The target was a STAS/SEC14 domain-containing protein from Sphingomonas.

Target sequence: MHTITTDLATGIIEVDASGFWTIEHVEEFLRDLEREGRRVLATGKRHMLLCNFSKSAIQPQEVIAMLQRAAVTMPLKSRKVALYTDGKLARLQVKRIASVRDDMAVFDDRETALAWMLADAPV

Starting minibinder sequence: SSNLTKEERLKQRIMRQNRRVIRYLEKALEYFDAGDKRRKNRYIRKAERVMERFRKKYPDSKLGQKVYGNMQFLHSLVMDHIAENQ

A model of the two together, with the target as the first chain:
């Protein structure tokens, strides 16, 4: 399951991932994410992603691989992606996803992820 | 059993073994971070034994084959992490 909350004022799209995902679920998630990214783009800015994996199961390899590819191939890419989880094995999974872009980073909690995301915010 | 199909019971067994492998790999990472090489190695071997038995038990199950691939993937993430940080 996933929930997506979009803050149009900041351009931050917050994702909460939970449970065990299938390829079909990833496809639905990526469609929802693209739709929200277009909503932010309509306000004249490029979105940022804040992704919570703390309630997610350890995902199948195919799910991780698909998310990793999507980070590179999505038509509407985010400016920054922060992923966070408090699990040791889960952290290795999300690090695999993040490894493909320099503007993706992994954190232990929401507070540090958000602080990093906003550190270079335009003045 | 009365309300669970044979397929649902098989899925439950497969997913239970998957959770065992995950738990052992988590423990291996915990002991690695603590500097306890002996317990780290023990939990890696525990995960590997479950994986070996699992591969032999479910050779013709589509779900079993997919789950085994996932176990291998997780094992490689752990082994690569340990190698990079020793």
């Amino acid at each position: 399951m996933h929930t997506i909350t979009t803050d149009l004022a900041t351009g931050i799209i917050e994702v909460d991932a939970s449970g065990f995902w299938t390829i079909e679920h990833v496809e639905e998630f990526l469609r929802d994410l693209e739709r929200e990214g277009r909503r932010v783009l309509a306000t004249g800015k490029r979105h940022m992603l804040l992704c919570n994996f703390s309630k997610s199961a350890i995902q199948p390899q195919e799910v991780i691989a698909m998310l990793q590819r999507a980070a590179v191939t999505m038509p509407l890419k985010s400016r920054k992606v922060a992923l966070y989880t408090d699990g040791k094995l889960a952290r290795l999974q999300v690090k695999r996803i993040a490894s493909v872009r320099d503007d993706m980073a992994v954190f232990d909690d929401r507070e540090t992820a958000l602080a990093w995301m906003l550190a270079d915010a335009p003045v | 059993s009365s309300n669970l199909t044979k397929e649902e019971r098989l899925k439950q067994r497969i997913m239970r073994q998957n959770r065992r492998v995950i738990r052992y790999l988590e423990k291996a990472l915990e002991y690695f971070d603590a500097g306890d090489k002996r317990r780290k190695n023990r939990y890696i071997r525990k995960a590997e034994r479950v994986m070996e038995r699992f591969r032999k038990k479910y050779p013709d199950s589509k779900l079993g084959q997919k789950v085994y691939g996932n176990m291998q993937f997780l094992h490689s993430l752990v082994m690569d992490h340990i190698a990079e940080n020793q």

All structures were predicted, and every outcome was computed from them rather than measured.

The first variant, p.Glu26Pro, was predicted to be harmful relative to the starting design. In helix 1 of the binder, Glu26 had formed a hydrogen bond to the backbone of target Leu89, whereas proline simply rested against that residue. Proline lacks the amide hydrogen that sustains a helix, so the cost may have come from strain in helix 1. The starting design remained the running best.

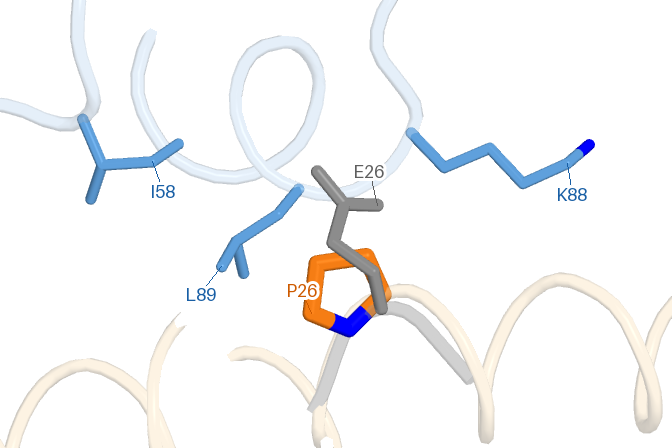
The p.Glu26Pro change, with the old side chain in gray, the new one in orange, and target Ile58, Lys88 and Leu89 in blue. Only one of the repeated predictions is pictured each time, with dashes for its possible hydrogen bonds; a bond that most other predictions lack is treated as absent in the text.

In binder helix 3, p.Asn70His was also predicted to be harmful and was set aside. Asn70 had lain against Pro60, in a target loop, and hydrogen-bonded to the backbone of target Gln61. Histidine preserved these contacts and added a bond to the backbone of target Gln59. The contacts therefore did not explain the decline, although the larger ring may have fitted less comfortably beside the loop.

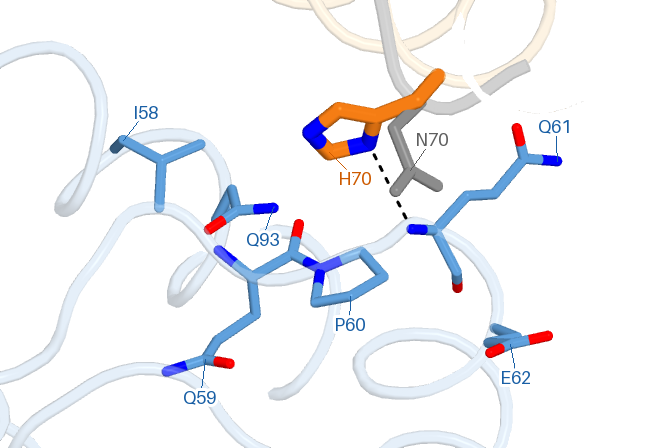
The p.Asn70His change beside target residues Ile58 to Glu62 and Gln93.

The prediction for p.Asp33Leu, in helix 1, was harmful, and aspartate was retained. Binder Asp33 had formed a salt bridge with Lys88 on a target helix. Leucine still touched the lysine but could not pair with its positive charge, which suggested that charge mattered more here than nonpolar contact.

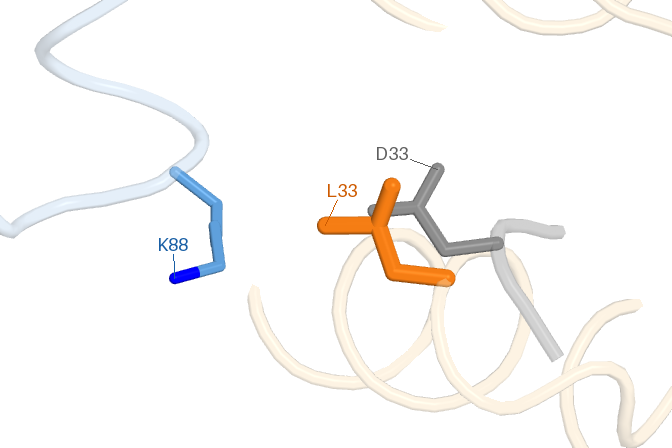
The p.Asp33Leu change next to target Lys88.

Made together in helix 1, p.Glu26Ile and p.Glu30Tyr were predicted to be helpful, and this variant became the running best. Ile26 packed against target Leu89 in place of the earlier backbone hydrogen bond, while Tyr30 lay against target Lys88 as glutamate had. Elsewhere, binder Leu77 gained contact with target Arg96. A branched hydrocarbon is a natural partner for leucine, but this variant alone could not assign the benefit to either change.

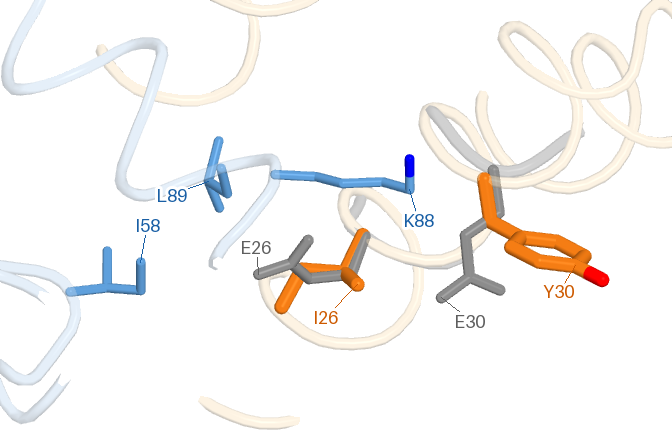
The p.Glu26Ile and p.Glu30Tyr changes with target Ile58, Lys88 and Leu89.

The change p.Lys66His, in helix 3, was predicted to be harmless but brought no gain, so lysine stayed. The salt bridge between binder Lys66 and target Glu62 gave way to a hydrogen bond from histidine. Since histidine is mostly uncharged at neutral pH, a polar partner for this glutamate appeared to be sufficient.

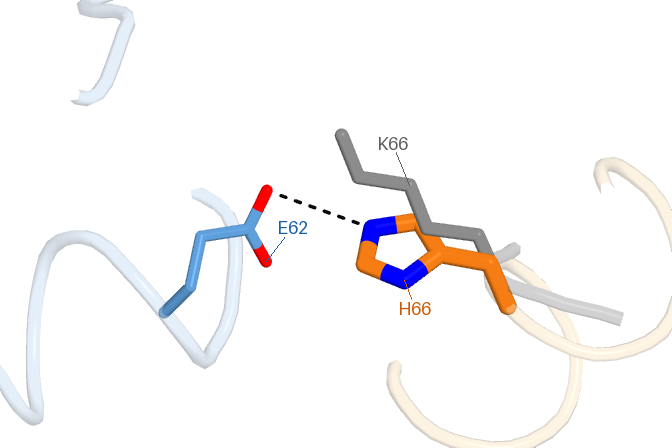
The p.Lys66His change facing target Glu62.

A variant combining p.Leu29Glu in helix 1 with p.Phe73Ser in helix 3 was predicted to be severely harmful and was discarded. In the running best, Leu29 had nestled among target Lys88, Leu89 and Leu92, and Phe73 had covered target Gln61 and Ile64. The variant could not be placed reliably on the target, leaving its contacts unknown. Putting a charge among leucines and removing an aromatic surface could each have been costly, but their effects were not separable.

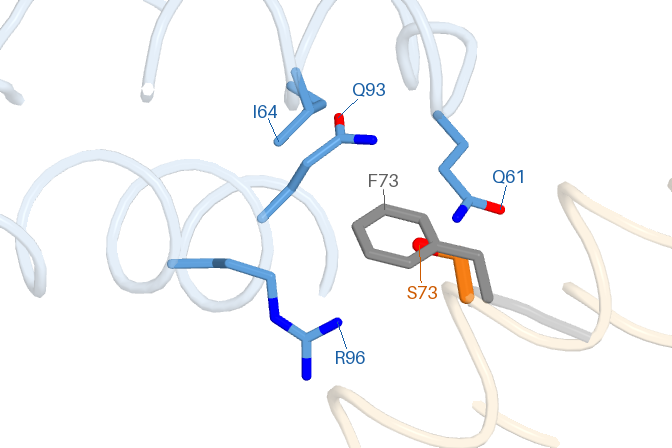
The p.Phe73Ser change with target Gln61, Ile64, Gln93 and Arg96.

Restoring the original glutamate through p.Tyr30Glu was predicted to be harmless. Either side chain lay against target Lys88, and the running best kept tyrosine. The comparison nevertheless separated the earlier pair of changes in helix 1. Because the advantage survived without binder Tyr30, it most likely came from binder Ile26 and its nonpolar contact with target Leu89.

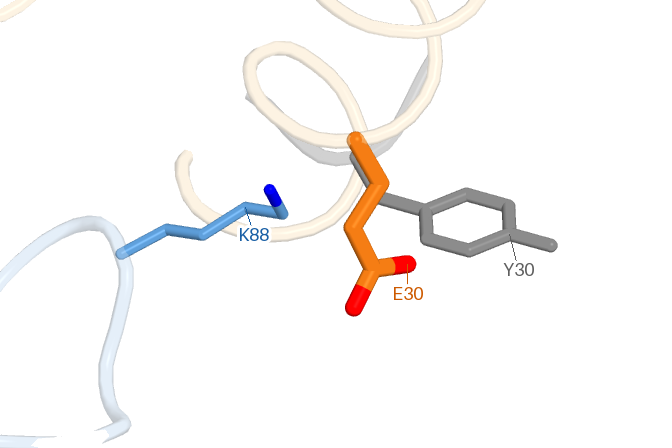
The p.Tyr30Glu change beside target Lys88.

For p.Ile22Phe, in helix 1, the predicted effect was very harmful, and isoleucine was retained. Phenylalanine met target Ile58 just as isoleucine had, but in helix 3 binder Leu74 gained contact with target Leu89 while binder Leu77 lost target Arg96. These modest shifts did not readily account for so large a decline. One possibility was that the bulky, rigid ring altered how both helices sat on the target.

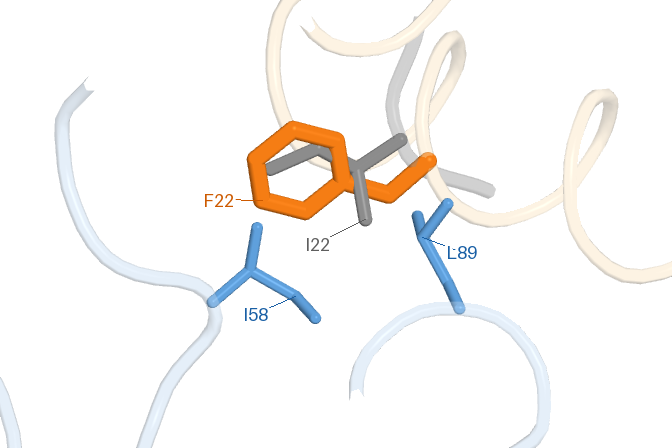
The p.Ile22Phe change near target Ile58 and Leu89.

In helix 3, p.Asn70Asp was predicted to be helpful and was carried into the running best. Aspartate, which closely matches asparagine in size and shape, kept the contact with target Pro60 and the hydrogen bond to the backbone of target Gln61. The backbone of binder Gly69 also gained a hydrogen bond to Gln61. A compact carboxylate is a good acceptor for a backbone amide, and it may have settled this stretch of helix more closely against the target.

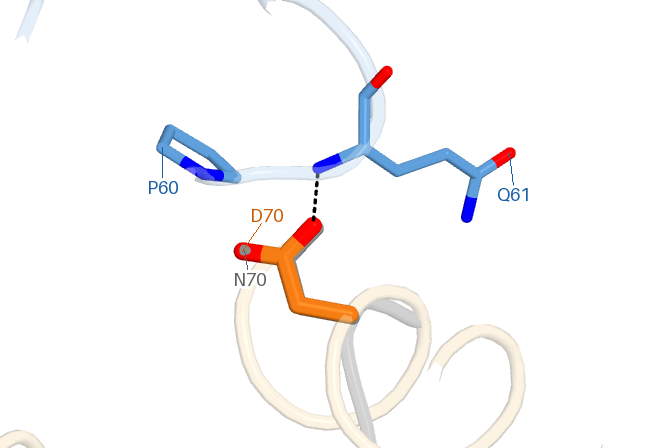
The p.Asn70Asp change with target Pro60 and Gln61.

The pairing of p.Ile22Val in helix 1 with p.Leu77Val in helix 3 was predicted to be highly harmful, and neither was kept. Val22 still reached target Ile58, and Val77 retained target Leu92 and Arg96 but lost the contact that leucine had made with target Gln93. The hydrogen bond from binder Gly69 to target Gln61 also disappeared, as did the contact between binder Phe73 and target Ile64. Shortening both side chains probably loosened the packing, although the share of each change was unknown.

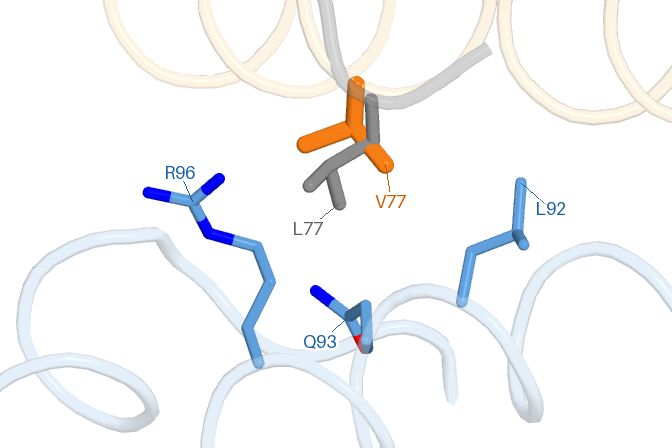
The p.Leu77Val change among target Leu92, Gln93 and Arg96.

Introducing p.Ile22Met and p.Leu29Trp together in helix 1 was likewise predicted to be severely harmful, leaving the running best unchanged. Ile22 had touched target Ile58, and Leu29 had fitted against target Lys88, Leu89 and Leu92, but no dependable arrangement of the complex emerged for the variant. Tryptophan may have been too large for the space that leucine occupied, though a contribution from methionine could not be excluded.

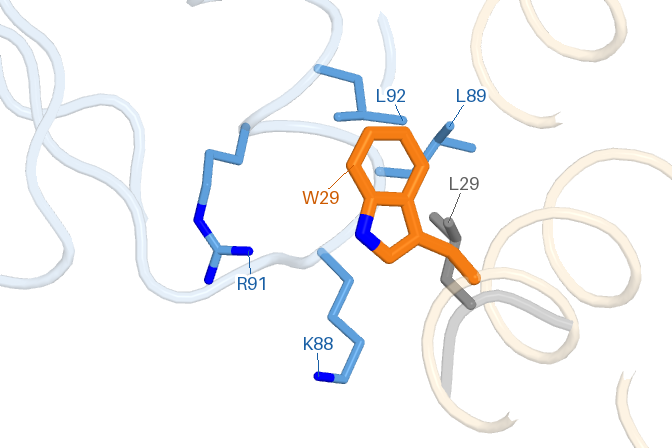
The p.Leu29Trp change, laid onto the earlier design's pose, with target Lys88, Leu89, Arg91 and Leu92.

Tested again, now alongside binder Asp70, p.Tyr30Glu was once more predicted to be harmless and was not adopted. Glutamate rested against target Lys88 as tyrosine had. Despite their opposite charges, glutamate and lysine formed no salt bridge in the model, which may explain why the added charge brought no advantage.

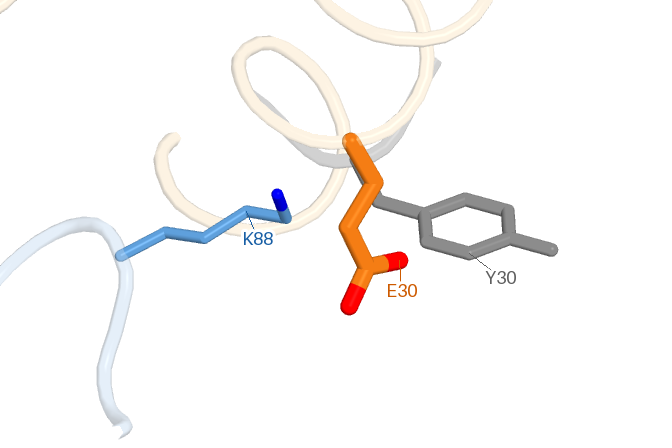
The p.Tyr30Glu change shown with target Lys88.

The variant carrying p.Leu74Asn, in helix 3, was predicted to be helpful and became the running best. Leu74 had packed against target Ile58, Leu89 and Gln93. Asparagine gave up Ile58, stayed against Leu89 and formed a hydrogen bond to Gln93. Nearby, binder Ile22 gained contact with target Leu89, and binder Phe73 with target Gln93. An amide can satisfy the polar groups of glutamine as leucine cannot, and this pairing plausibly let the neighbouring side chains close in.

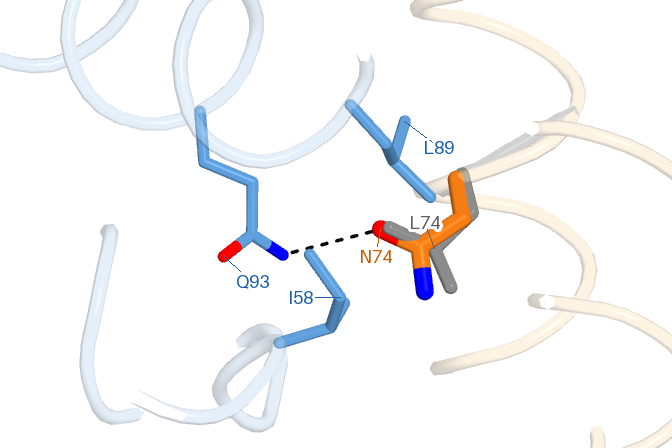
The p.Leu74Asn change among target Ile58, Leu89 and Gln93.

Back in helix 1, p.Tyr30Ile was predicted to be harmless, and tyrosine remained in place. Isoleucine took over the contact with target Lys88, suggesting that neither the aromatic ring nor the hydroxyl group was needed there.

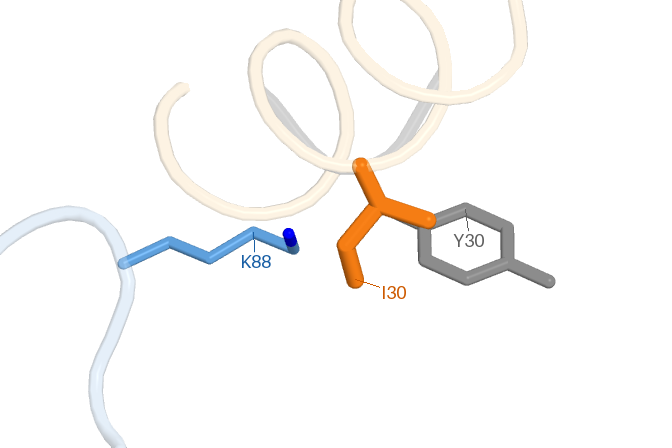
The p.Tyr30Ile change next to target Lys88.

When p.Met15Trp in helix 1 was combined with p.Asp70Phe in helix 3, the result was predicted to be harmful, and both were dropped. Trp15 lay against Phe20, in a target loop, as methionine had. Phe70 still touched target Pro60, but its side chain could not hydrogen-bond to the backbone of target Gln61. Binder Gly69 also lost its bond to Gln61, and binder Phe73 its contact with target Gln93. The losses clustered around position 70, but neither change was tested alone.

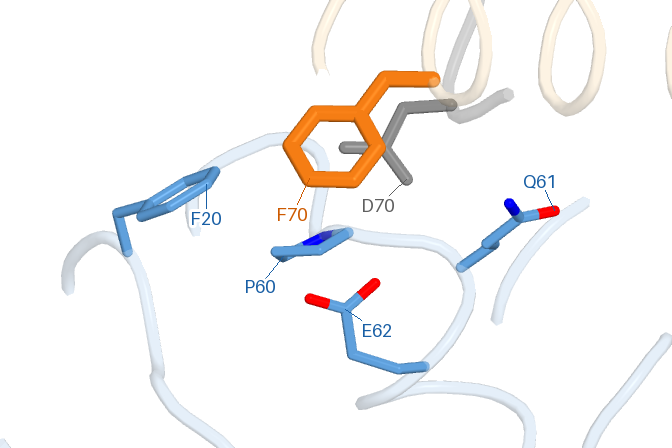
The p.Asp70Phe change with target Phe20, Pro60, Gln61 and Glu62.

Further along helix 3, p.Asp80Ser was predicted to be harmless and was not carried forward. Asp80 had only grazed target Arg96, and serine made no consistent contact with the target. The position appeared to lie at the margin of the interface, where there was little to lose.

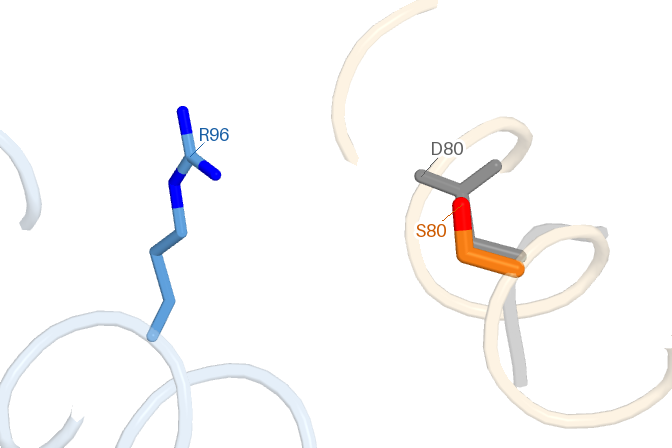
The p.Asp80Ser change near target Arg96.

Trimming a helix 1 side chain through p.Tyr30Ala was also predicted to be harmless, with the running best unchanged. Even a methyl group maintained contact with target Lys88. Since acidic, aromatic, branched and very small residues had all fared alike, side-chain identity seemed to matter little at binder position 30.

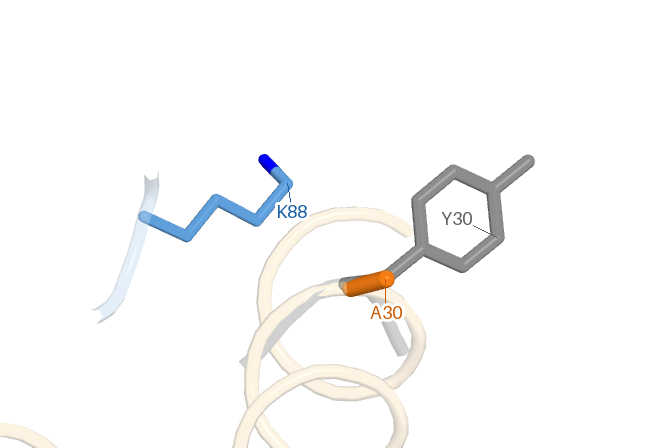
The p.Tyr30Ala change beside target Lys88.

With p.Ile22Gln, in helix 1, the predicted effect was harmless, and isoleucine was kept. Glutamine preserved the contacts with target Ile58 and Leu89, perhaps through the methylene groups of its flexible side chain. Set against the result for phenylalanine, this suggested that size and shape counted for more at this position than strict hydrophobicity.

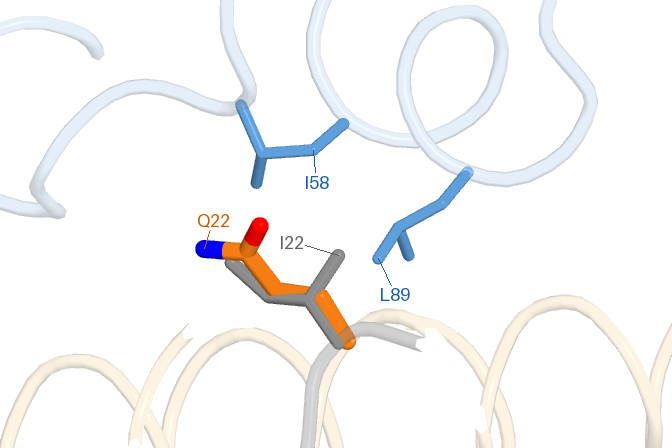
The p.Ile22Gln change with target Ile58 and Leu89.

The change p.Asp33Glu, also in helix 1, was predicted to be harmless but did not displace the running best. Glutamate kept the salt bridge with target Lys88, packed against that lysine and reached target Arg91 to form a further salt bridge. Together with the leucine variant, this implied that a negative charge was useful here, while the additional pairing added little.

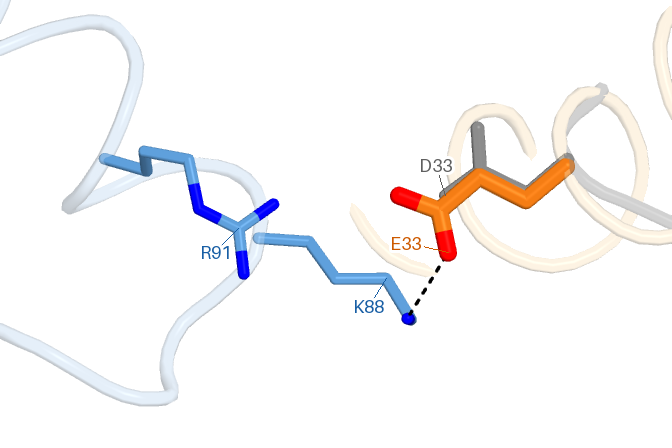
The p.Asp33Glu change facing target Lys88 and Arg91.

The best design overall carried p.Glu26Ile, p.Glu30Tyr, p.Asn70Asp and p.Leu74Asn. It was predicted to be far better than the starting design, and its interface was modelled with confidence.

Final sequence: SSNLTKEERLKQRIMRQNRRVIRYLIKALYYFDAGDKRRKNRYIRKAERVMERFRKKYPDSKLGQKVYGDMQFNHSLVMDHIAENQ

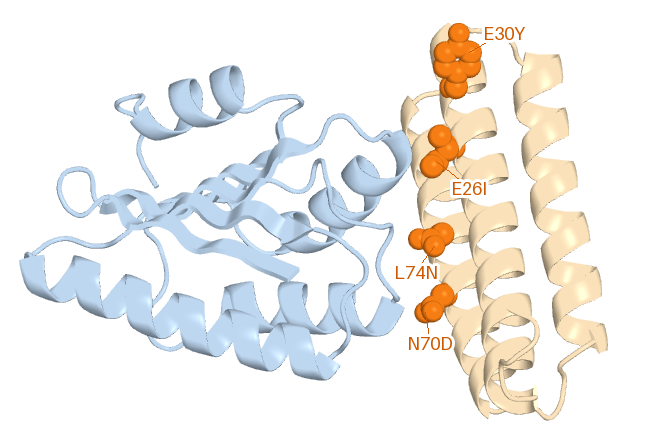
The whole final complex, with the target in pale blue, the binder in pale orange and the side chains that differ from the start as orange spheres.

Taken together, the predictions favored a binder whose helix 1 presented medium-sized side chains to the target's nonpolar surface. These were isoleucine or glutamine at position 22 against target Ile58 and Leu89, isoleucine at 26 against target Leu89, and leucine at 29 among target Lys88, Leu89 and Leu92. An acidic residue at 33 was favored opposite target Lys88. Binder Met15 covered target Phe20, although its importance was not tested separately.

On helix 3, the predictions favored compact polar residues set among larger nonpolar ones. Aspartate at 70 engaged the backbone of target Gln61, asparagine at 74 paired with target Gln93, and either lysine or histidine at 66 served target Glu62. Binder Phe73 covered target Gln61, Ile64 and Gln93, while binder Leu77 lay across target Leu92, Gln93 and Arg96, and the unvaried binder His81 also touched Leu92. Positions 30 and 80 tolerated the residues tried there.

The predictions argued against proline at binder position 26, phenylalanine at 22, histidine at 70 and loss of the charge at 33. On the less direct evidence of paired changes, they also disfavored charge or great bulk at 29, phenylalanine at 70, and smaller side chains at 73 and 77.